User: What is the target?

Advisor: It is a bacterial protein containing a thioesterase domain. The site is a stretch of β-sheet with hydrophobic patches, bordered by arginine-rich loops.

User: Here is the target sequence: MNDADTRLVSVLDSIPYARFLGIKAELAGDEMTAVLPFAQHIVGNPMLPAIHGGVLGAFMEMTALAQLSVAAPMKRQPRTIDVSIEYLRSGRPQTTYARASIKKLGRRIANVHVEAWQETRSAPIATLRGLFLVAPSED

And the starting 69-residue minibinder: MKYRTITLTLGDETIELFVPKSAKSEDDYGQLSDAFAESFHGADDVTEEELRALYAEAKRQFDEQVAAQ

Computed backbone of the complex, before any changes:
Amino acid sequence: MNDADTRLVSVLDSIPYARFLGIKAELAGDEMTAVLPFAQHIVGNPMLPAIHGGVLGAFMEMTALAQLSVAAPMKRQPRTIDVSIEYLRSGRPQTTYARASIKKLGRRIANVHVEAWQETRSAPIATLRGLFLVAPSED
Amino acid sequence: MKYRTITLTLGDETIELFVPKSAKSEDDYGQLSDAFAESFHGADDVTEEELRALYAEAKRQFDEQVAAQ
């Protein structure tokens, strides 16, 4: 397990809500895919049913935080300044995936975009853009 | 393309953000976040408290301009 794998395991273990939701992450080379398994308690309206928007938002935010921790060792865990979310399609009661793209990574601030999907990555169900406080360790 | 201009002050410096206007309203705060990061990702001498305050002021001005439309 390389240093990035170790950081990924560490950051996910450190977030109680990620553990509660059962969030996993898979590294394939330099690409990280976060996985939100389906469970009945993440449904917003059981009559639909659809995944609660707040759960999906938190999933994407935690995906961004994990991606930042994978990208570089940090003096402190990254922290959210703000996020903006677009909900494109209802989340069906099935597994959801997400990937983050770091648009800017500075010494104090990072900008990350996230896409979440269920069936195909080319048809995301939601997207997130966020600003995060970061503290990368020195090179 | 049309822009909202947000003016921030840090010490003696004036910093302007040019935030593109989006056709979709839910995308507007994403444009603010992107513009803020473009200006501040390289800022070395700005504290966490200052960054949070700068963003809060940017969002306040942004909200005012959105409400004035």
């Amino acid at each position: 397990m390389n240093d990035a794998d170790t950081r990924l395991v560490s950051v996910l273990d450190s977030i109680p809500y990620a553990r509660f939701l059962g969030i996993k992450a898979e590294l394939a080379g330099d690409e990280m895919t976060a996985v939100l398994p389906f469970a009945q308690h993440i449904v917003g309206n059981p009559m639909l049913p659809a995944i609660h928007g707040g759960v999906l938002g938190a999933f994407m935010e935690m995906t961004a935080l994990a991606q930042l921790s994978v990208a570089a060792p940090m003096k402190r865990q990254p922290r959210t300044i703000d996020v903006s979310i677009e909900y494109l399609r209802s989340g069906r009661p099935q597994t959801t995936y997400a990937r983050a793209s770091i648009k800017k990574l500075g010494r104090r601030i990072a900008n990350v975009h996230v896409e979440a999907w269920q069936e195909t990555r080319s048809a995301p169900i939601a997207t997130l853009r966020g600003l995060f406080l970061v503290a990368p360790s020195e090179d | 393309m049309k822009y909202r201009t947000i003016t921030l002050t840090l010490g003696d410096e004036t910093i302007e953000l040019f935030v593109p206007k989006s056709a979709k309203s839910e995308d507007d705060y994403g444009q603010l976040s992107d513009a803020f990061a473009e200006s501040f990702h390289g800022a070395d001498d700005v504290t966490e408290e200052e960054l949070r305050a700068l963003y809060a002021e940017a969002k306040r001005q942004f909200d005012e301009q959105v409400a004035a439309q």

How do they meet?

Advisor: The binder lays two helices and their connecting loop across the target's I81, I109, L131 and L133, with charged pairs around them. All structures and binding outcomes here come from computer prediction, and none is measured experimentally.

User: The starting design is the incumbent. What happens with E to D at position 26, Q to M at 31 and F to I at 36?

Advisor: These mutations are predicted to weaken binding greatly, and no reliable pose emerges. Binder E26 and Q31 make little contact, but F36 rests on the target's I109 and L131. Isoleucine may cover that patch less well than a ring.

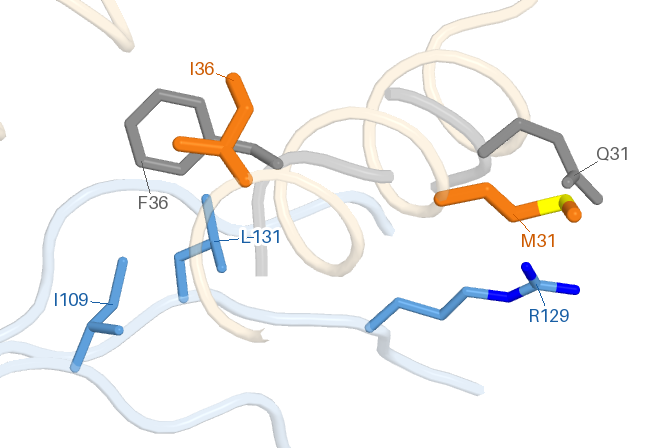
Q to M at 31 and F to I at 36, overlaid on the incumbent's pose near target I109, R129 and L131, with old side chains gray, new ones orange and target residues blue. The close-ups each come from a single predicted structure, whose polar contacts are dashed; a bond that most other predictions lack is treated as absent in the text.

User: What about Y to F at 29, E to Q at 48 and Y to H at 55?

Advisor: The variant scores below the incumbent and docks differently. Binder E48 loses its salt bridge to target R79, and Y55 its packing on target I81, D82 and L131 and hydrogen bond to D82. None of the replacements makes steady contact.

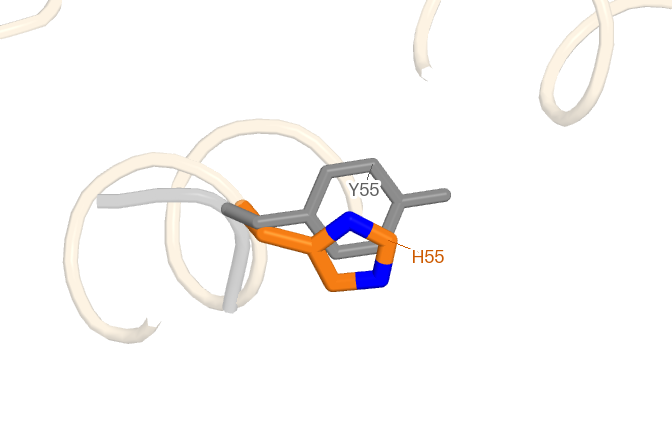
Y to H at 55, with the old binder overlaid on the new pose and no target residue close enough to draw.

User: And E to K at 26 with Y to E at 55?

Advisor: This is a far poorer predicted binder, with no dependable placement. Glutamate would replace the ring of binder Y55 with a negative charge beside target D82, a likely repulsion.

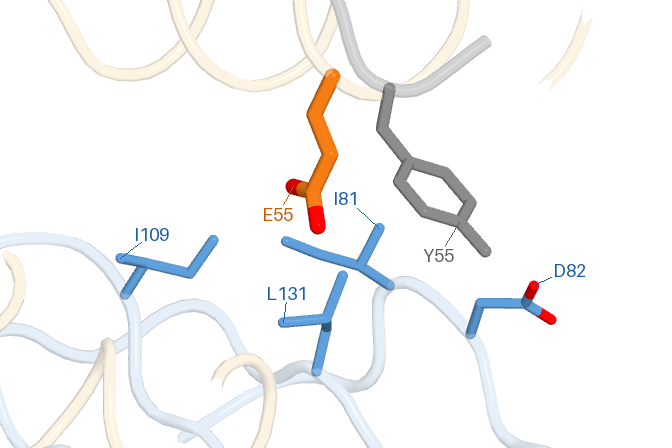
Y to E at 55, overlaid on the incumbent's pose by target I81, D82 and L131.

User: How about G to S at 30, D to K at 34 and E to M at 38?

Advisor: Predicted binding is severely impaired, and the pose is uncertain. Binder D34 hydrogen-bonds to target N111 and H113 and pairs with R129, which lysine would probably repel. Methionine also cannot keep binder E38's salt bridge to target K104.

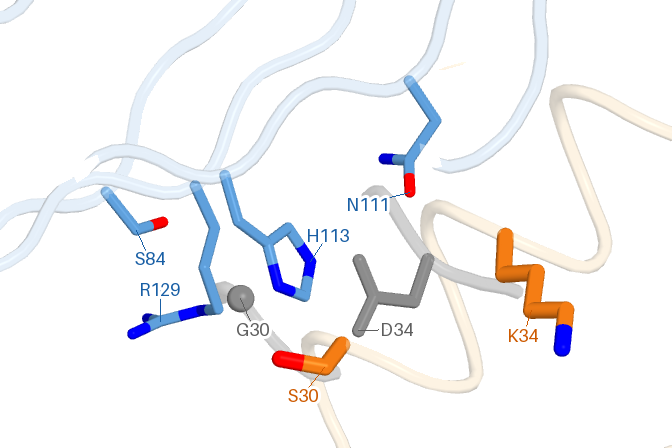
D to K at 34 and G to S at 30, with target S84, N111, H113 and R129.

User: What of F to L at 36, E to Y at 38 and E to Y at 48?

Advisor: It scores far below the incumbent and finds no convincing pose. The binder gives up the acids facing target K104 and R79, along with the ring on I109 and L131. Any of these losses could matter.

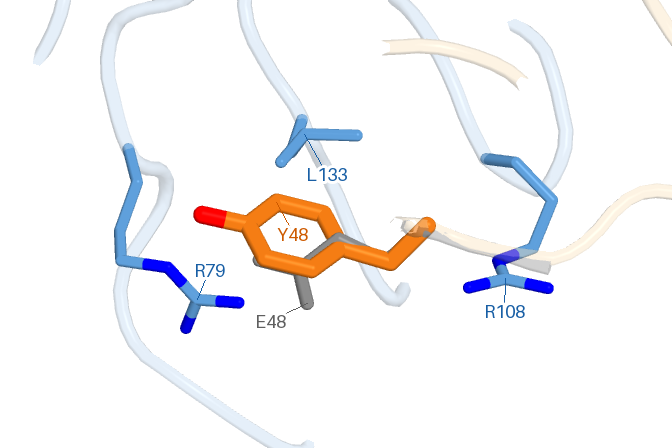
E to Y at 48, overlaid on the incumbent's pose near target R79, R108 and L133.

User: Next is Q to E at 31, F to I at 40 and Y to Q at 55.

Advisor: Binding is predicted to weaken sharply, leaving the placement unresolved. Binder Q31 and F40 only graze the target, so suspicion falls on Y55. Glutamine can hydrogen-bond but lacks a broad face for target I81 and L131.

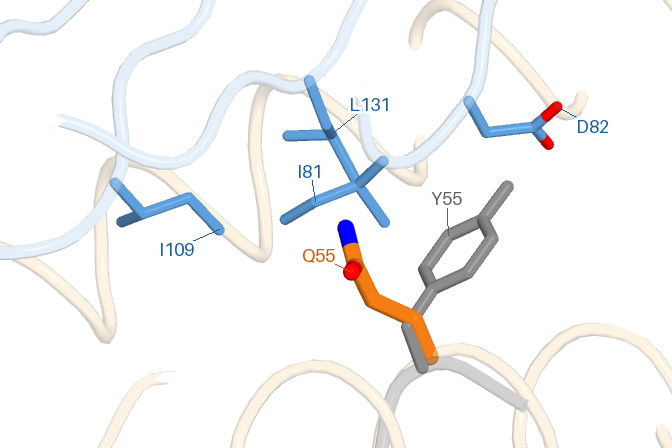
Y to Q at 55, overlaid on the incumbent's pose by target I81, D82 and L131.

User: What about H to L at 41, R to E at 52 and K to Q at 59?

Advisor: The result is a much poorer predicted binder without a trustworthy pose. In the incumbent, H41 lies against target K104, R52 against L133, and K59 pairs with D82. Reversing the charge at 52 might suit nearby target R79, but no benefit shows in this combination.

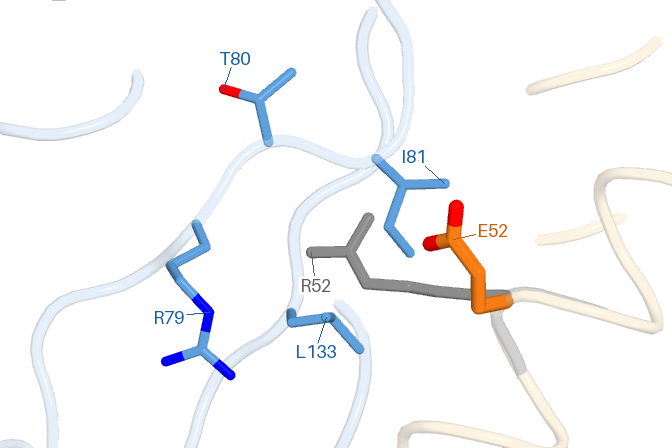
R to E at 52, overlaid on the incumbent's pose near target R79, T80 and L133.

User: And D to K at 34, E to L at 48 and R to K at 52?

Advisor: These are predicted to impair binding heavily, with no settled pose. The binder loses its salt bridges to target R129 and R79, and extra positive charge probably suits this basic surface poorly.

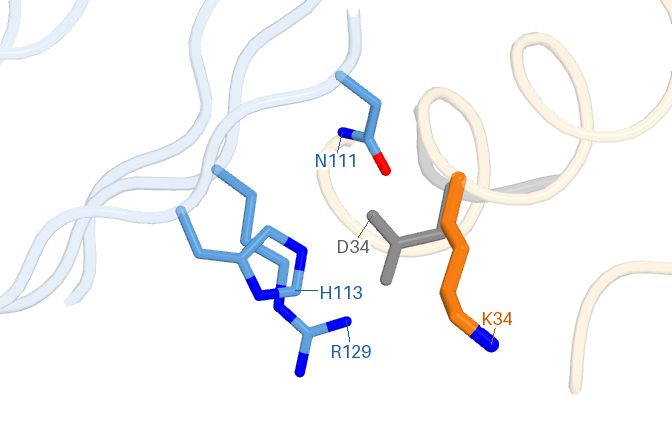
D to K at 34, overlaid on the incumbent's pose by target N111, H113 and R129.

User: How do G to D at 30, E to W at 38 and E to D at 48 fare?

Advisor: They score far below the incumbent and yield no credible pose. Binder G30's backbone hydrogen-bonds to target S84, an approach a side chain might obstruct. Tryptophan removes the pairing with target K104, while position 48 stays acidic.

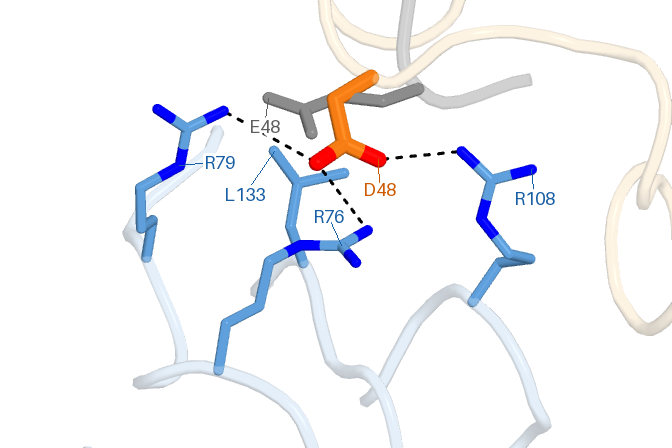
E to D at 48, with target R76, R79, R108 and L133.

User: What about Y to L at 29 with E to Q at 48?

Advisor: The pair is predicted to weaken binding. Binder L29 packs against target S84, which tyrosine only brushes. Binder Q48 still rests on target L133 but loses the R79 salt bridge, suggesting that charge matters here.

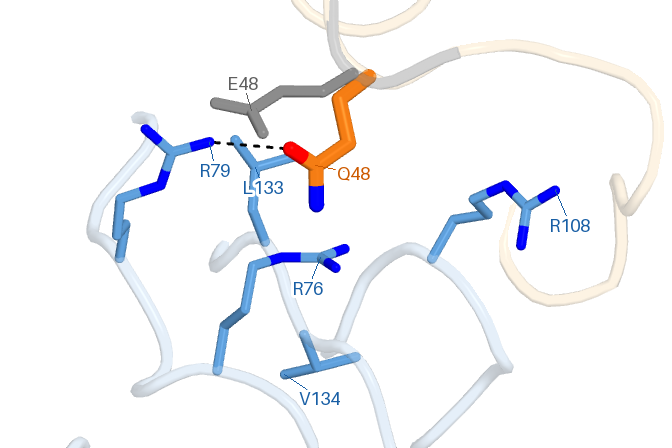
E to Q at 48, with target R76, R79, R108 and L133.

User: And A to Y at 43 with Y to S at 55?

Advisor: This is a poorer predicted binder. Binder Y43, like alanine, just grazes target R108, and little S55 hardly reaches target I81, D82 and L131. Binder R52 gains contacts with target T80 and I81, but the salt bridge from binder D34 to target R129 disappears.

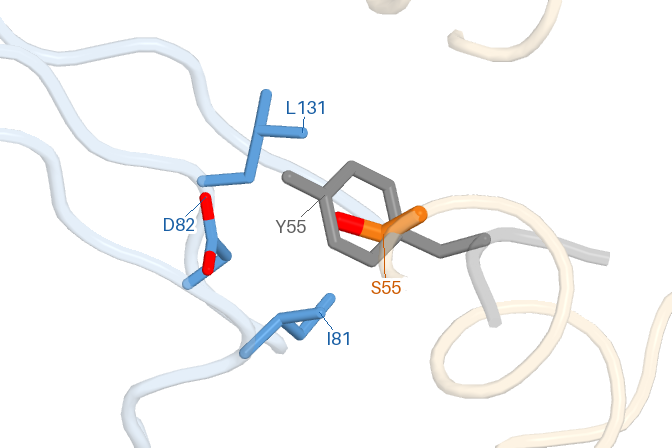
Y to S at 55, with target I81, D82 and L131.

User: What happens with R to Q at 52 and Y to M at 55?

Advisor: Predicted binding weakens drastically, and no pose is reliable. Methionine is hydrophobic but cannot copy binder Y55's hydrogen bond to target D82. Glutamine may also disturb binder R52's packing on target L133.

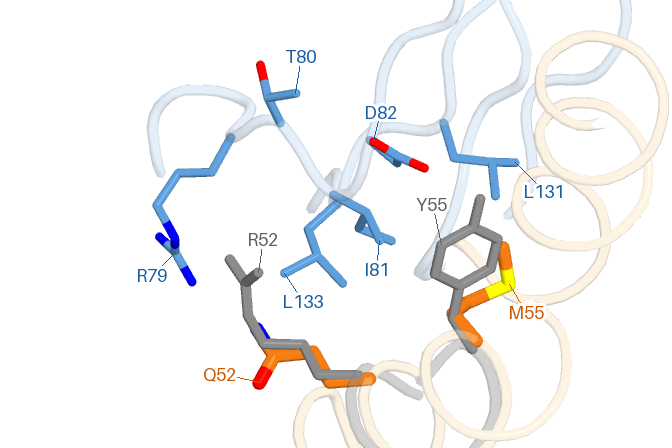
Y to M at 55 and R to Q at 52, overlaid on the incumbent's pose near target I81, D82, L131 and L133.

User: How about A to S at 37 and H to F at 41?

Advisor: The design scores far below the incumbent. Binder A37 packs on target N111, whereas serine touches it only lightly, and binder S33 loses its packing on target L131. Binder F41 keeps target K104 and adds G106, so the contacts hardly explain so large a drop.

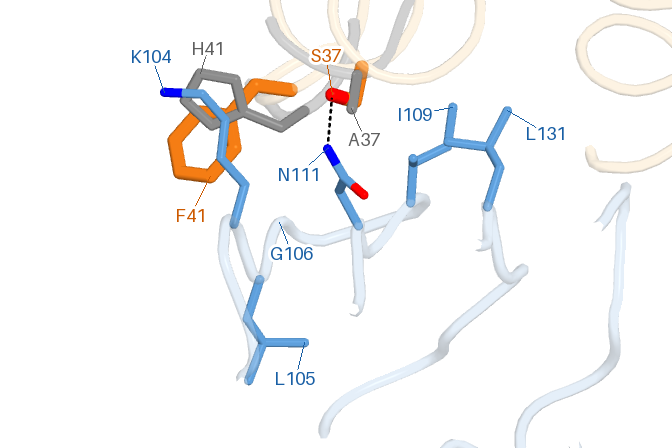
H to F at 41 and A to S at 37, with target K104, G106, I109 and N111.

User: Then G to D at 42 and T to S at 47?

Advisor: These are predicted to strengthen binding, and the variant becomes the incumbent. Binder G42 has no steady contact, but aspartate packs against target R107, adding a salt bridge and hydrogen bonds. Binder H41 gains backbone hydrogen bonds to target R107 and R108. Position 47 still only skims R108, so the aspartate is the likelier cause.

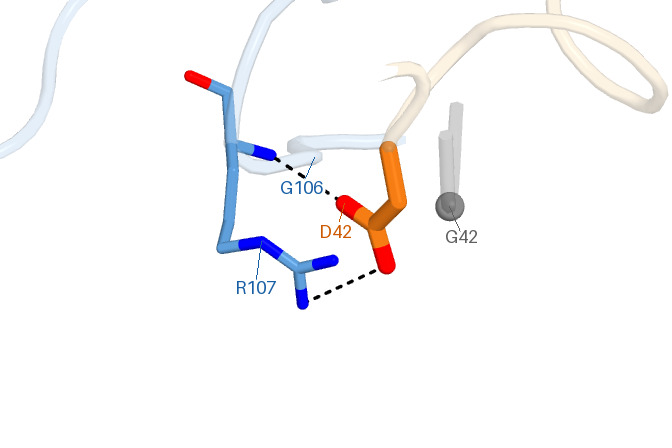
G to D at 42, with target G106 and R107.

User: What about E to G at 26, Y to H at 29 and S to T at 33?

Advisor: This is a better predicted binder and is carried forward. Binder H29 packs on target S84 and hydrogen-bonds to D82, although binder K59 loses its salt bridge there. Glycine removes an acid lying against target E86, perhaps easing repulsion, and threonine keeps serine's packing on target L131.

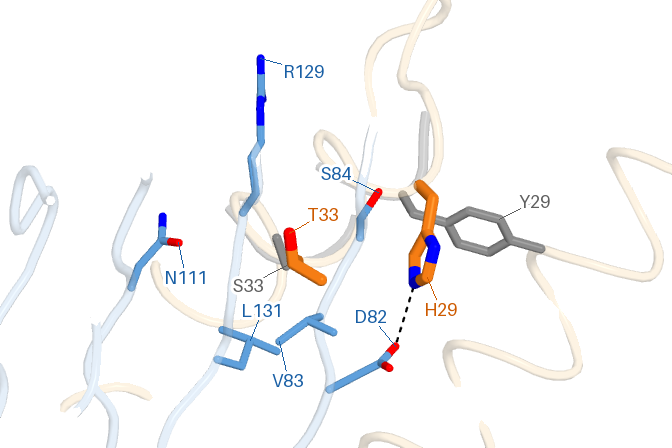
S to T at 33 and Y to H at 29, with target D82, S84 and L131.

User: And Q to P at 31 with E to D at 48?

Advisor: The pair scores above the incumbent and replaces it. Binder D48 trades target R79 for salt bridges with R76 and R108, still resting on L133. Position 31 remains peripheral, but binder D28 and H29 gain hydrogen bonds to target S84 and the V83 backbone. D48 also appears in a much poorer predicted binder earlier, so its companions evidently matter.

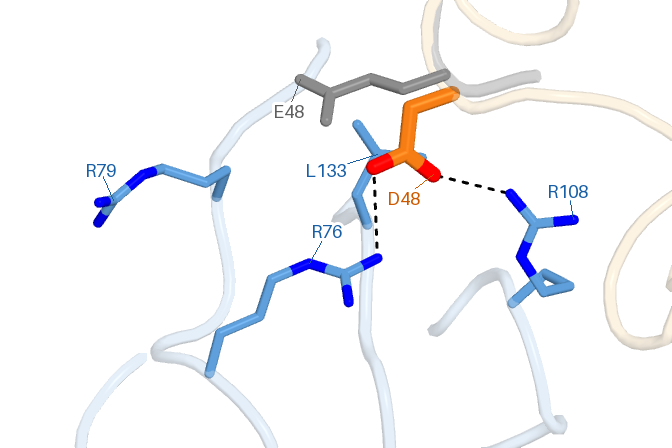
E to D at 48, with target R76, R79, R108 and L133.

User: How do A to N at 37, F to L at 40 and R to K at 52 do?

Advisor: They are predicted to impair binding greatly. Binder N37 touches more of the target, but H41 and L51 lose their packing on target I109, perhaps through crowding. Lysine lacks the hydrogen bond binder R52 now makes to target T80's backbone, while position 40 stays marginal.

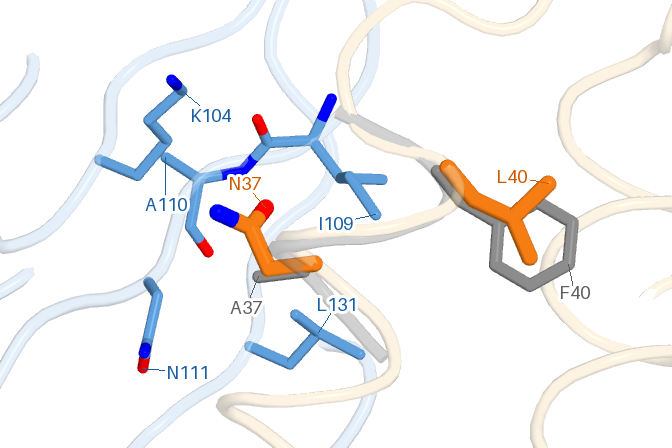
A to N at 37 and F to L at 40, with target I109, A110, N111 and L131.

User: What of D to N at 34, E to A at 38 and F to Y at 40?

Advisor: This scores below the incumbent. Binder N34 keeps the hydrogen bond to target H113 but loses N111 and R129, and A38 no longer reaches target K104. With position 40 still barely involved, the missing charges seem the likely reason.

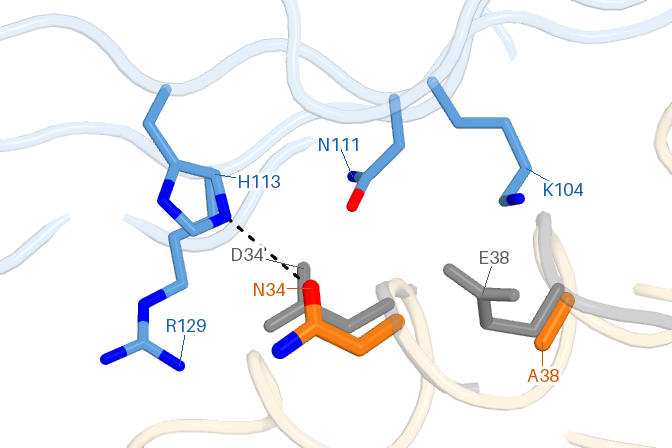
D to N at 34 and E to A at 38, with target K104, N111, H113 and R129.

User: And G to A at 30 with S to L at 47?

Advisor: Predicted binding falls steeply, with no dependable pose. Even a methyl group might hinder binder G30's approach to target S84, though leucine could instead upset the binder's loop near target R108.

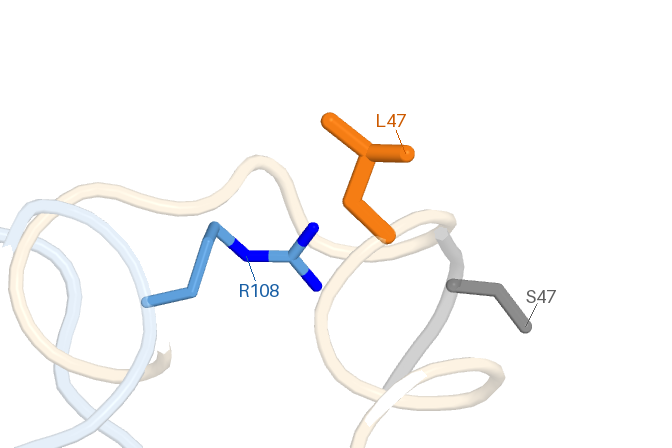
S to L at 47, overlaid on the incumbent's pose beside target R108.

User: Which design is best overall?

Advisor: The one carrying G26, H29, P31, T33, D42, S47 and D48, a far better predicted binder than the start, with a confidently modelled interface.

Its sequence is: MKYRTITLTLGDETIELFVPKSAKSGDDHGPLTDAFAESFHDADDVSDEELRALYAEAKRQFDEQVAAQ

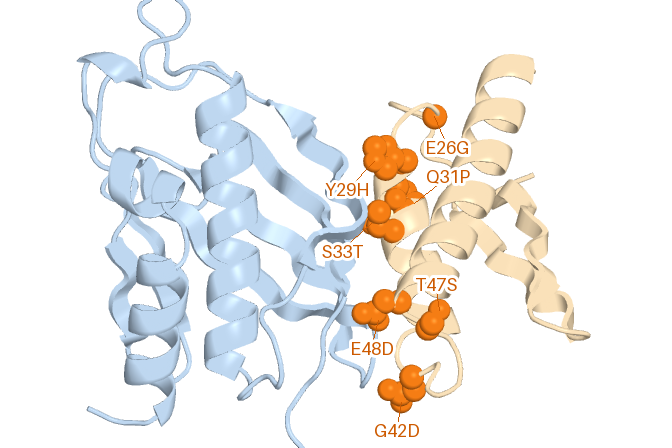
The final complex, with the target pale blue, the binder pale orange and side chains differing from the start as orange spheres.

User: What does this target want from a binder?

Advisor: Every round combines mutations, so individual roles are inferred. The predictions favor acids facing the target's basic residues: binder D34 at R129, E38 at K104, D42 and D44 at R107, and D48 between R76 and R108.

They also favor hydrophobic cover for target I81, I109, L131 and L133, supplied by binder F36, L51 and Y55, and small residues at binder positions 30 and 37. Binder H29 and Y55 hydrogen-bond to target D82, H41 holds the target's loop through its backbone, and R52 reaches target T80.

The changes to avoid are neutralizing or reversing those acids, replacing Y55 or F36, and enlarging G30 or A37. Every tested design that does so is a poorer predicted binder.